The target is a KilA N-terminal/APSES-type HTH DNA-binding domain-containing protein from Cyanobacteriota.

Target sequence, possibly a single domain of the protein: MDLDIPLHLILAAMSDEGGMFKKTSAADFCARWTLDKKGVAIDQRGYREASKALLSELTGYQTTSTNIWLSDRERTPELVEKYLTLVDLVWMAEKLKEKAVDDSAKDM

Starting nanobody, numbered sequentially rather than by an antibody scheme: QVQLVESGGGSVQAGGSLRLSCAASGYNFEKYVIAWFRQAPGKGDERVAVIQGYPGSTNYADSVKGRFTISQDNAKNTVYLQMNSLKPEDTALYYCASIHISSASGEWDNWGQGTQVTVSS

Structure prediction before any mutation:
């Protein structure tokens, strides 16, 4: 399977008022990606610290801010949520492309 | 409500292979983490493999790395554990469990009944 997501579709999905995709919370984003990027599953000791670090690396904010976002979505800047939503889409597109290559190798 | 049913267990000689299946119902793979656990006689539970349904990332216990592979077929709502190069020490009751990604506790909240794997020397 060739999955190629054109950039203009990603940008359209992130458009203002017409955003047809729900913005992710920081907590939901980390629940999807901390294992993949930090090797720490949601049930493991250190999950919250790994998630705070992941968000800090992506956004440039200190972990004191990213800690707040994980606990209090209302204190999470909307621009941060939009950015994380774009990252989620890009990372998922990369994962699906990698899976399509792996599945082709398994077929022969 | 998530229900988990394991299958594929059995007896095999050391060095052999088995593939376990964990069939899930009431399950949206994007919202759940699935893991395989095992319990050998006289030992506590060990989480041997975990898969994050979205984006499909995996993690393994050191005792099984390179020998076991967890995977998912989202169209069938099924998670697999491919077990290669089996050793007598792998003999255990194998069961799967799930956790919803929104769970605040990080505790596994649905468990299967398990399927027995016996590896003879």
């Amino acid at each position: 399977m060739d999955l190629d997501i054109p950039l203009h579709l990603i940008l359209a999905a992130m458009s203002d008022e017409g955003g047809m995709f729900k913005k992710t919370s920081a907590a939901d984003f980390c629940a999807r990606w901390t294992l993949d990027k930090k090797g720490v599953a949601i049930d493991q000791r250190g999950y919250r610290e790994a998630s705070k670090a992941l968000l800090s690396e992506l956004t440039g904010y200190q972990t004191t801010s990213t800690n707040i976002w994980l606990s209090d979505r209302e204190r999470t800047p909307e621009l941060v949520e939009k950015y994380l939503t774009l990252v989620d889409l890009v990372w998922m597109a990369e994962k699906l492309k990698e899976k399509a290559v792996d599945d082709s190798a398994k077929d022969m | 409500q998530v229900q988990l049913v394991e299958s594929g267990g059995g007896s095999v000689q050391a060095g052999g292979s088995l593939r376990l299946s964990c069939a899930a119902s009431g399950y949206n793979f994007e919202k759940y983490v699935i893991a395989w656990f095992r319990q050998a006689p006289g030992k506590g539970d060990e989480r041997v493999a975990v898969i994050q349904g979205y984006p499909g990332s995996t993690n393994y216990a050191d005792s099984v790395k390179g020998r076991f592979t967890i995977s998912q077929d989202n169209a069938k709502n099924t998670v697999y554990l491919q077990m290669n190069s089996l050793k007598p020490e792998d003999t255990a009751l194998y069961y799967c469990a799930s956790i919803h990604i929104s769970s605040a506790s990080g505790e596994w909240d649905n468990w299967g009944q398990g399927t027995q794997v016996t590896v003879s020397s």

All structures and binding outcomes here are predictions from modelled interfaces, not measurements.

Round 1 put asparagine in place of the nanobody's Ser57 and tyrosine in place of Gly106, and computed binding went down sharply from the starting design, the first reference. Ser57, in CDR2, had rested against the target's Leu35 and Asp36 and hydrogen-bonded to Asp36, while Gly106, in CDR3, only grazed the target. The variant could not be placed reliably, and either enlargement might have been responsible.

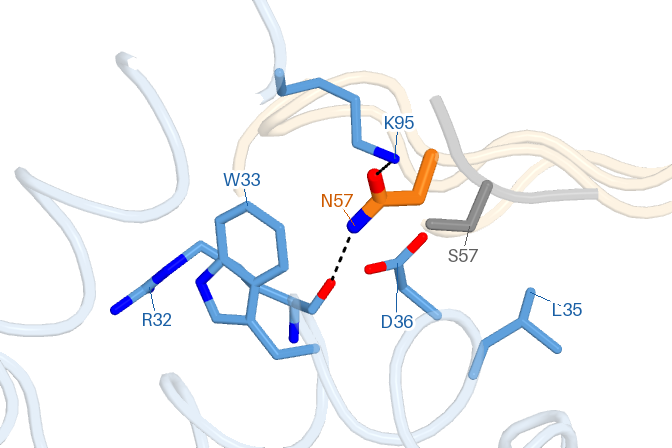
Asparagine in place of Ser57 near target Leu35 and Asp36, with the old side chain gray, the new one orange and target residues blue. Only one of the repeated predictions is pictured each time, with dashes for its possible hydrogen bonds; the text goes by what most predictions agree on, which may be fewer bonds.

Round 2, with isoleucine in place of Gln52 and histidine in place of Thr58, both in CDR2, ranked far worse. Gln52 had hydrogen-bonded to the backbone of target Ala31, whereas Thr58 just brushed target Leu35. Isoleucine's side chain cannot make that bond, but with two substitutions and no dependable model, the cause stayed open.

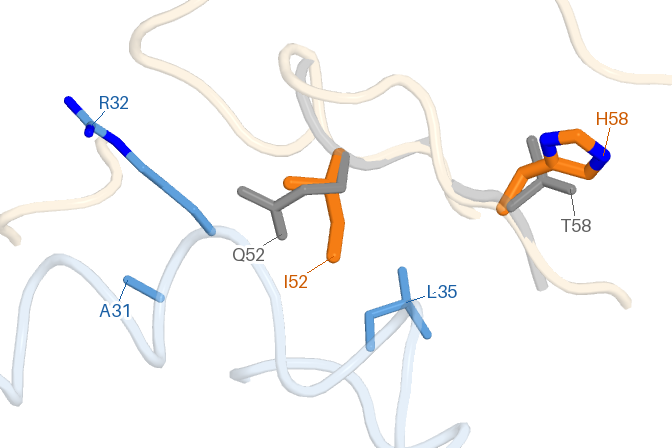
Isoleucine at 52 and histidine at 58, laid onto the earlier pose beside target Ala31, Arg32 and Leu35.

In round 3, leucine in place of Asn59 and histidine in place of Trp108 were predicted to weaken binding. Asn59 of CDR2 had touched target Leu35, and Trp108 of CDR3 had both leaned on target Asp43 and hydrogen-bonded to it. Histidine's smaller ring may have fallen short, though the binding mode was uncertain and the leucine could also have contributed.

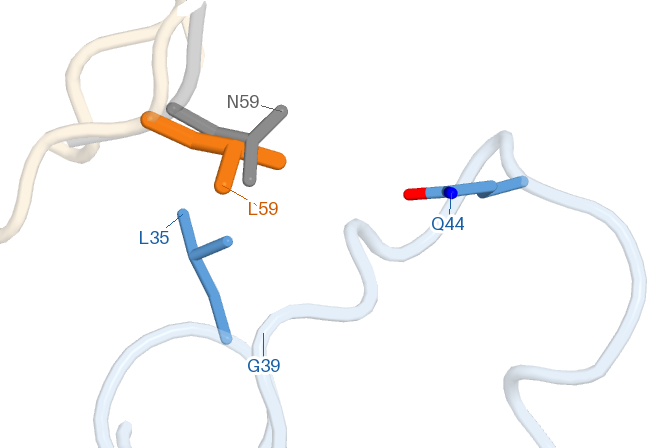
Leucine in place of Asn59, with target Leu35, Gly39 and Gln44.

Round 4 tested histidine in place of Ser57 alone, and predicted affinity was much lower. No clear binding mode emerged, but this time the loss belonged to one position. The likely reading was that a small hydroxyl fitted against target Leu35 and Asp36 where a ring could not.

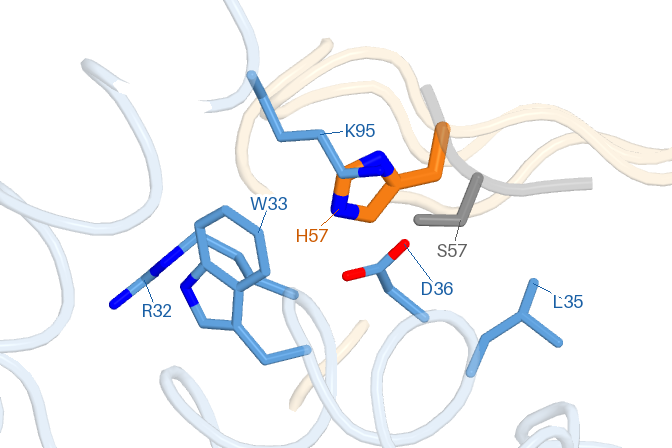
Histidine in place of Ser57, with target Leu35, Asp36 and nearby residues.

With leucine in place of Trp108 in round 5, computed binding went down. Leucine is hydrophobic but offers neither a flat ring nor a hydrogen-bond donor to target Asp43. That suggested greasiness alone was not enough here, although the variant's placement was too uncertain to confirm it.

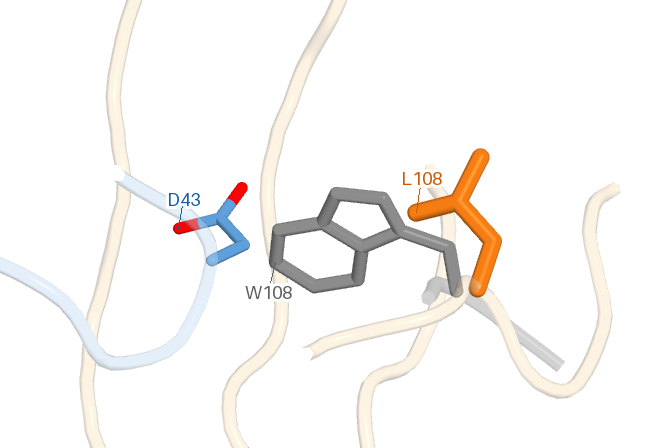
Leucine in place of Trp108, next to target Asp43.

Round 6 combined aspartate in place of Lys31 with tyrosine in place of Trp108, and predicted affinity was higher. Lys31, in CDR1, had sat close to the target's Arg32, positive against positive. Aspartate removed that pairing without forming a lasting contact of its own. Tyrosine kept both the packing and the hydrogen bond with target Asp43. Relief of repulsion was a plausible explanation, but neither substitution was tested alone. Both went into the new reference.

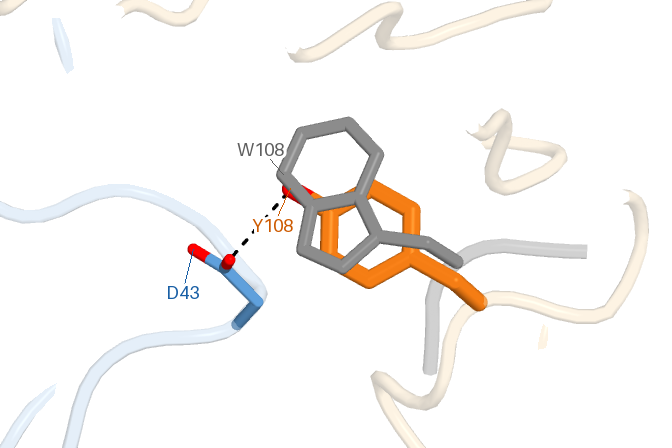
Tyrosine in place of Trp108, next to target Asp43.

Tyrosine in place of Pro55, in CDR2, ranked worse in round 7. Proline had lain against target Trp33 and Lys95, while tyrosine touched Lys95 and Leu96 instead. Its neighbors shifted too: the nanobody's Tyr54 lost target Trp33, and Gln52 traded target Arg32 for Leu35 and Ile42. Framework Arg47 also stopped packing against target Asp43. The bulky ring seemed to have pushed the loop out of its preferred seat.

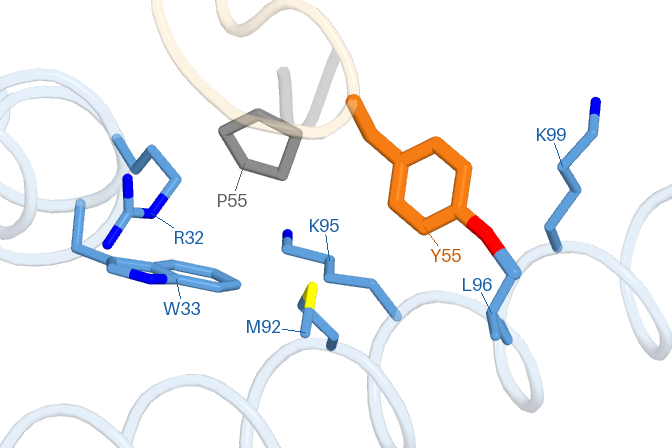
Tyrosine in place of Pro55, with target Trp33, Lys95, Leu96 and nearby residues.

Round 8 again used tyrosine in place of Pro55, now with asparagine in place of Tyr108, and computed binding fell steeply, leaving no trustworthy model. Since the drop exceeded that of round 7, asparagine probably added to the damage. It can donate a hydrogen bond, but lacks the reach and ring surface that Tyr108 had presented to target Asp43.

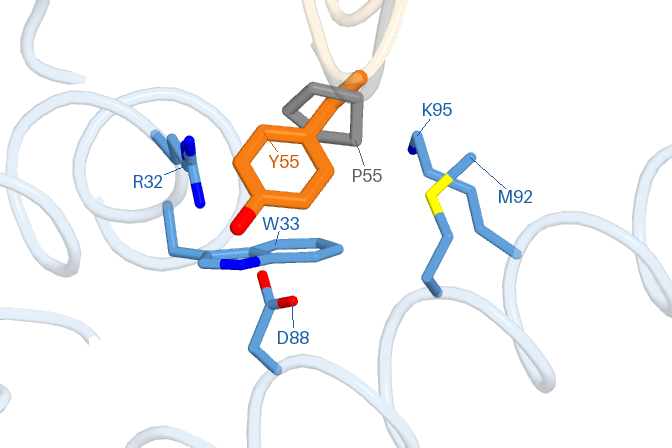
Tyrosine in place of Pro55, laid onto the earlier pose near target Arg32, Trp33 and Lys95.

In round 9, aspartate in place of Ser57 and proline in place of Gly106 were predicted to weaken binding greatly. The complex was unresolved, so either could have been at fault. Aspartate would replace the hydroxyl bonded to target Asp36 with a like charge, and proline would restrict the CDR3 backbone near target Ile42 and Asp43.

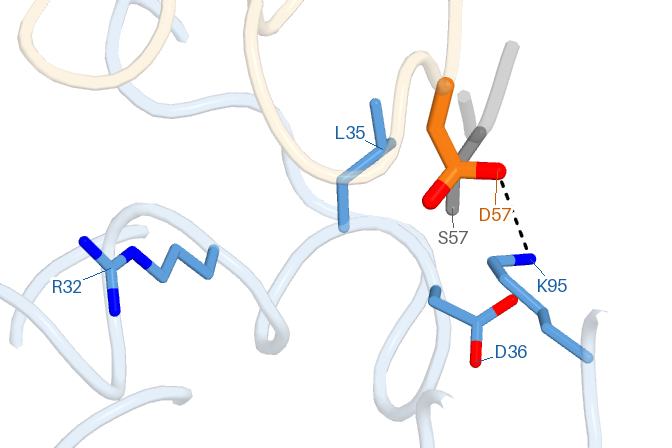
Aspartate in place of Ser57, with target Arg32, Leu35, Asp36 and Lys95.

Round 10 put leucine in place of Gln52, and predicted affinity was lower. Leucine retained glutamine's contact with target Arg32 and added Leu35, but the hydrogen bond to the Ala31 backbone was gone. The nanobody's Ser57 also lost its packing against target Asp36. Extra hydrophobic contact apparently did not make up for the polar anchor.

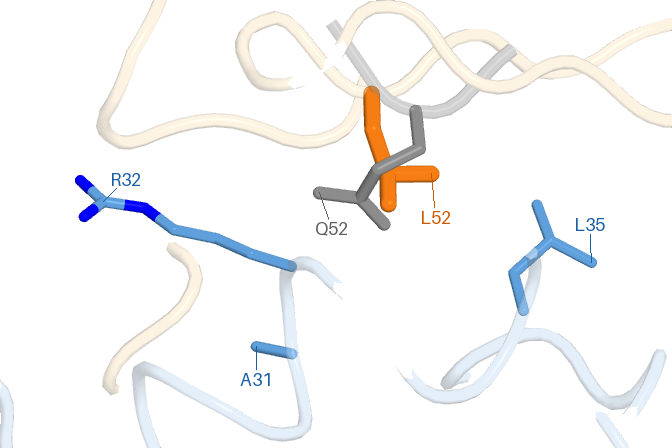
Leucine in place of Gln52, with target Ala31, Arg32 and Leu35.

Proline in place of Ala104 left computed binding essentially unchanged in round 11. Neither residue made a persistent contact with the target, so this part of CDR3 seemed to tolerate stiffening without benefiting from it. The reference kept alanine.

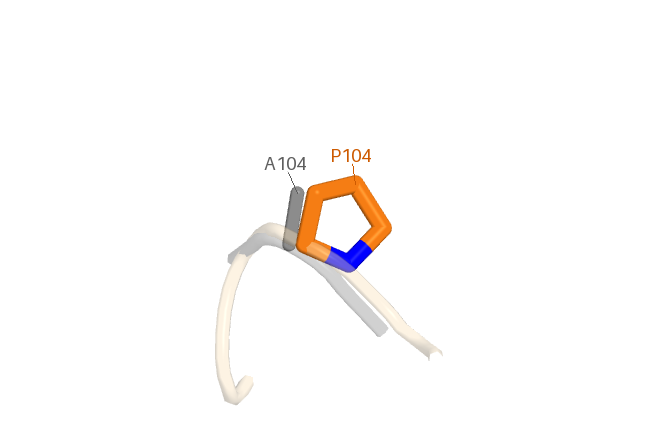
Proline in place of Ala104, with no target residue close enough to show.

Round 12 brought serine in place of Ile99 and valine in place of Ile101, and the design ranked far worse. In CDR3, Ile101 had packed against target Ala31, and Ile99 had lightly touched target Ile42 and Asp43. Shrinking both may have removed hydrophobic support from the interface or the loop itself, but no reliable structure was available to tell.

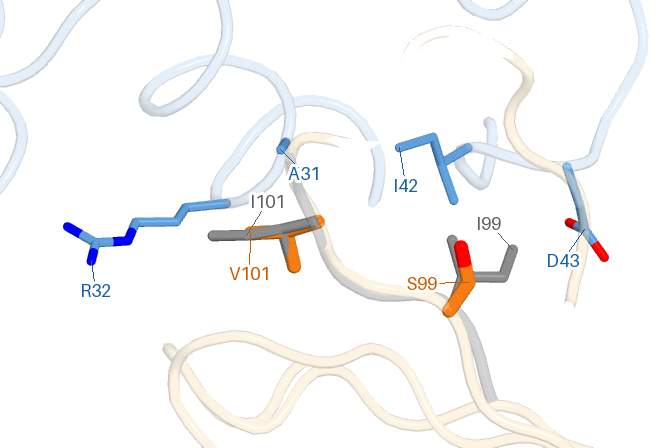
Serine at 99 and valine at 101, with target Ala31, Arg32, Ile42 and Asp43.

With leucine in place of Gly106 in round 13, computed binding went up. Glycine had hardly reached target Ile42, whereas leucine packed against it. Covering that hydrophobic side chain evidently outweighed some lost packing between the nanobody's Arg47 and target Asp43. Tyrosine and proline had appeared here only alongside substitutions of Ser57, so their own effects remained unknown. Leu106 joined the reference.

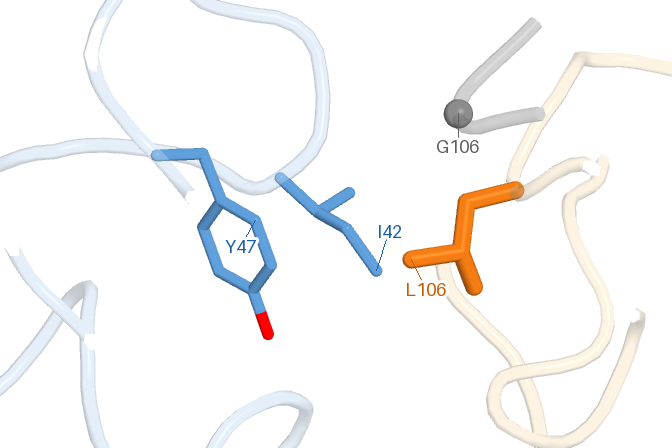
Leucine in place of Gly106, with target Ile42 and Tyr47.

In round 14, threonine in place of Pro55 was predicted to strengthen binding. Threonine kept proline's contacts with target Trp33 and Lys95 and exchanged Arg32 for Asp36, while the nanobody's Asn59 lost touch with target Leu35. A compact, neutral, polar residue plausibly suited this spot between opposite charges, though it formed no clear hydrogen bond. Thr55 was carried forward.

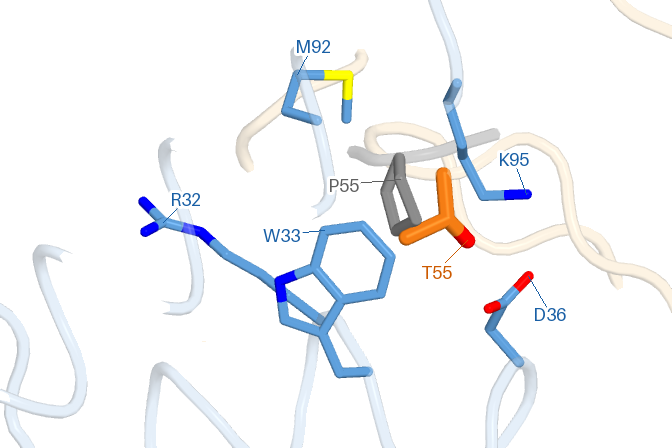
Threonine in place of Pro55, with target Arg32, Trp33, Asp36 and Lys95.

Round 15 paired asparagine in place of Tyr54 with serine in place of Thr58, and predicted affinity was far lower, with no convincing placement. Tyr54, in CDR2, had nestled among target Arg32, Trp33, Asp88 and Met92 and hydrogen-bonded to Asp88. Thr58 had been marginal, so losing the ring was the likelier cause, although it was not isolated.

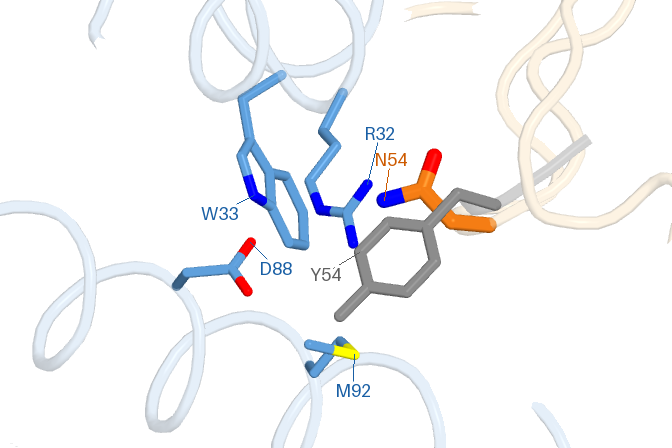
Asparagine in place of Tyr54, with target Arg32, Trp33, Asp88 and Met92.

Aspartate in place of Thr55 sent computed binding down sharply in round 16. Target Lys95 might have welcomed a negative charge, but threonine had also touched Trp33 and Asp36. Repulsion from Asp36, or the cost of burying a carboxylate, could explain the result, though the model was too uncertain to show either.

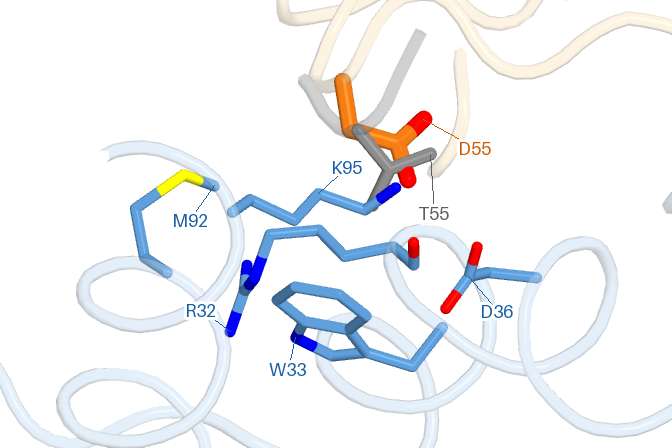
Aspartate in place of Thr55, with target Trp33, Asp36, Lys95 and nearby residues.

Round 17, with leucine in place of Ile101 and threonine in place of Ser102, ranked worse. Leucine kept isoleucine's contact with target Ala31 but lost Arg32. Threonine, despite its hydroxyl, did not maintain serine's hydrogen bond to target Asp28. Each conservative substitution gave something up, suggesting that exact shape mattered along this stretch of CDR3.

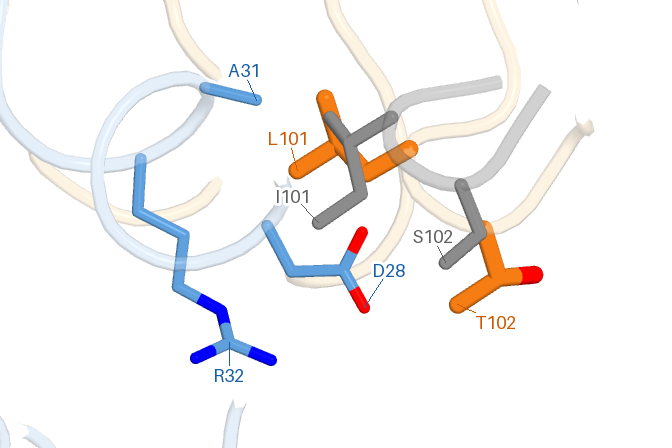
Leucine at 101 and threonine at 102, with target Asp28, Ala31 and Arg32.

In round 18, arginine in place of Ile99 lowered predicted affinity. Arginine actually packed against target Ile42, which isoleucine had only skimmed, so the contacts did not explain the loss. Bringing a charge to a hydrophobic spot without a salt-bridge partner was one possible cost.

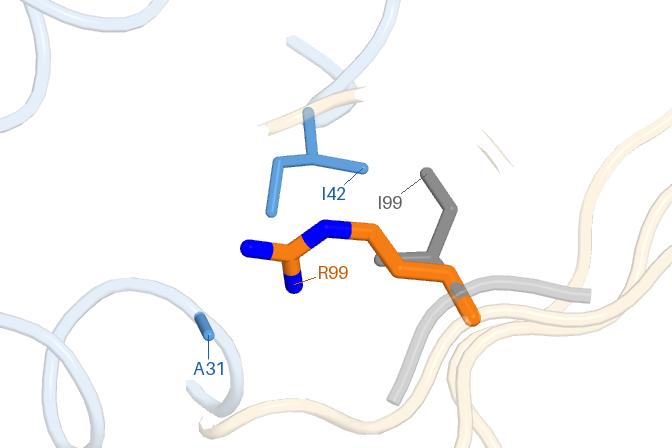
Arginine in place of Ile99, with target Ala31 and Ile42.

Round 19 introduced aspartate in place of Gln52 and asparagine in place of Ser102, which were predicted to weaken binding substantially. The variant found no well-defined position. The pair put two hydrogen bonds at risk, Gln52's to the target's Ala31 backbone and Ser102's to target Asp28, and their separate effects could not be distinguished.

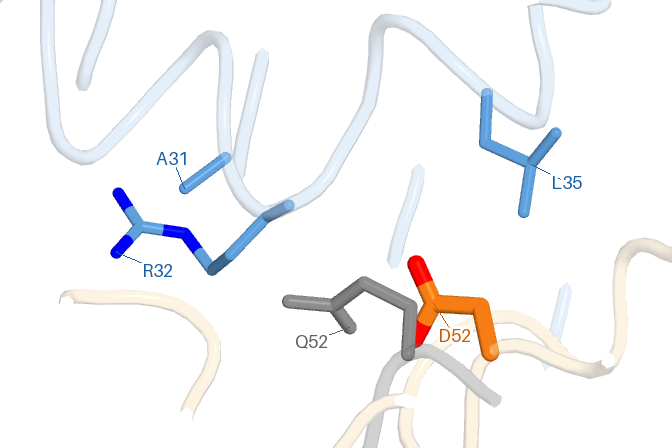
Aspartate in place of Gln52, with target Ala31, Arg32 and Leu35.

The best design overall was the reference from round 14, carrying Asp31, Thr55, Leu106 and Tyr108. It ranked far better than the starting nanobody, and its interface was modelled with confidence.

Final sequence: QVQLVESGGGSVQAGGSLRLSCAASGYNFEDYVIAWFRQAPGKGDERVAVIQGYTGSTNYADSVKGRFTISQDNAKNTVYLQMNSLKPEDTALYYCASIHISSASLEYDNWGQGTQVTVSS

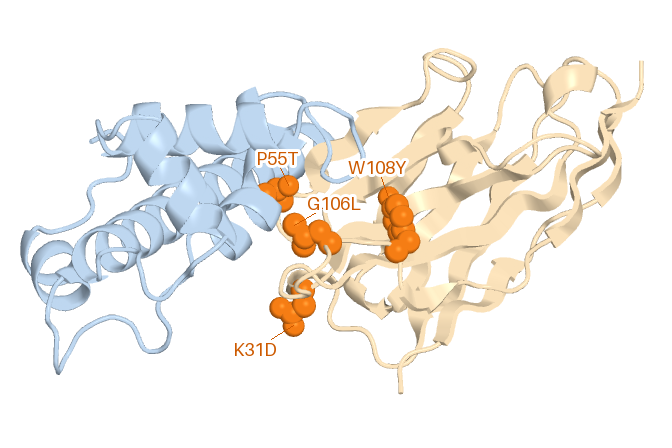
The final complex, with the target pale blue, the nanobody pale orange and side chains that differ from the start as orange spheres.

Against the target's helices, the predictions favored a closely fitted CDR2. That meant a tyrosine at nanobody position 54, bonded to target Asp88, and a glutamine at 52, reaching the target's Ala31 backbone. It also meant small, neutral hydroxyl residues at 55 and 57, beside target Trp33, Leu35, Asp36 and Lys95. CDR3 completed this face, with Ile101 against target Ala31 and Arg32, and Ser102 bonded to target Asp28.

On the target's loop, they favored hydrophobic cover for Ile42, supplied by the nanobody's Leu106 and Val33. Target Asp43 was best served by a large aromatic hydrogen-bond donor at 108, together with a salt bridge from framework Arg47.

The predictions argued against bulky rings at nanobody positions 55 and 57, negative charge facing target Asp36, arginine at 99, and trading the hydrogen bonds at 52 or 108 for plain hydrophobic side chains. More tentatively, they also favored keeping positive charge at nanobody position 31 away from target Arg32.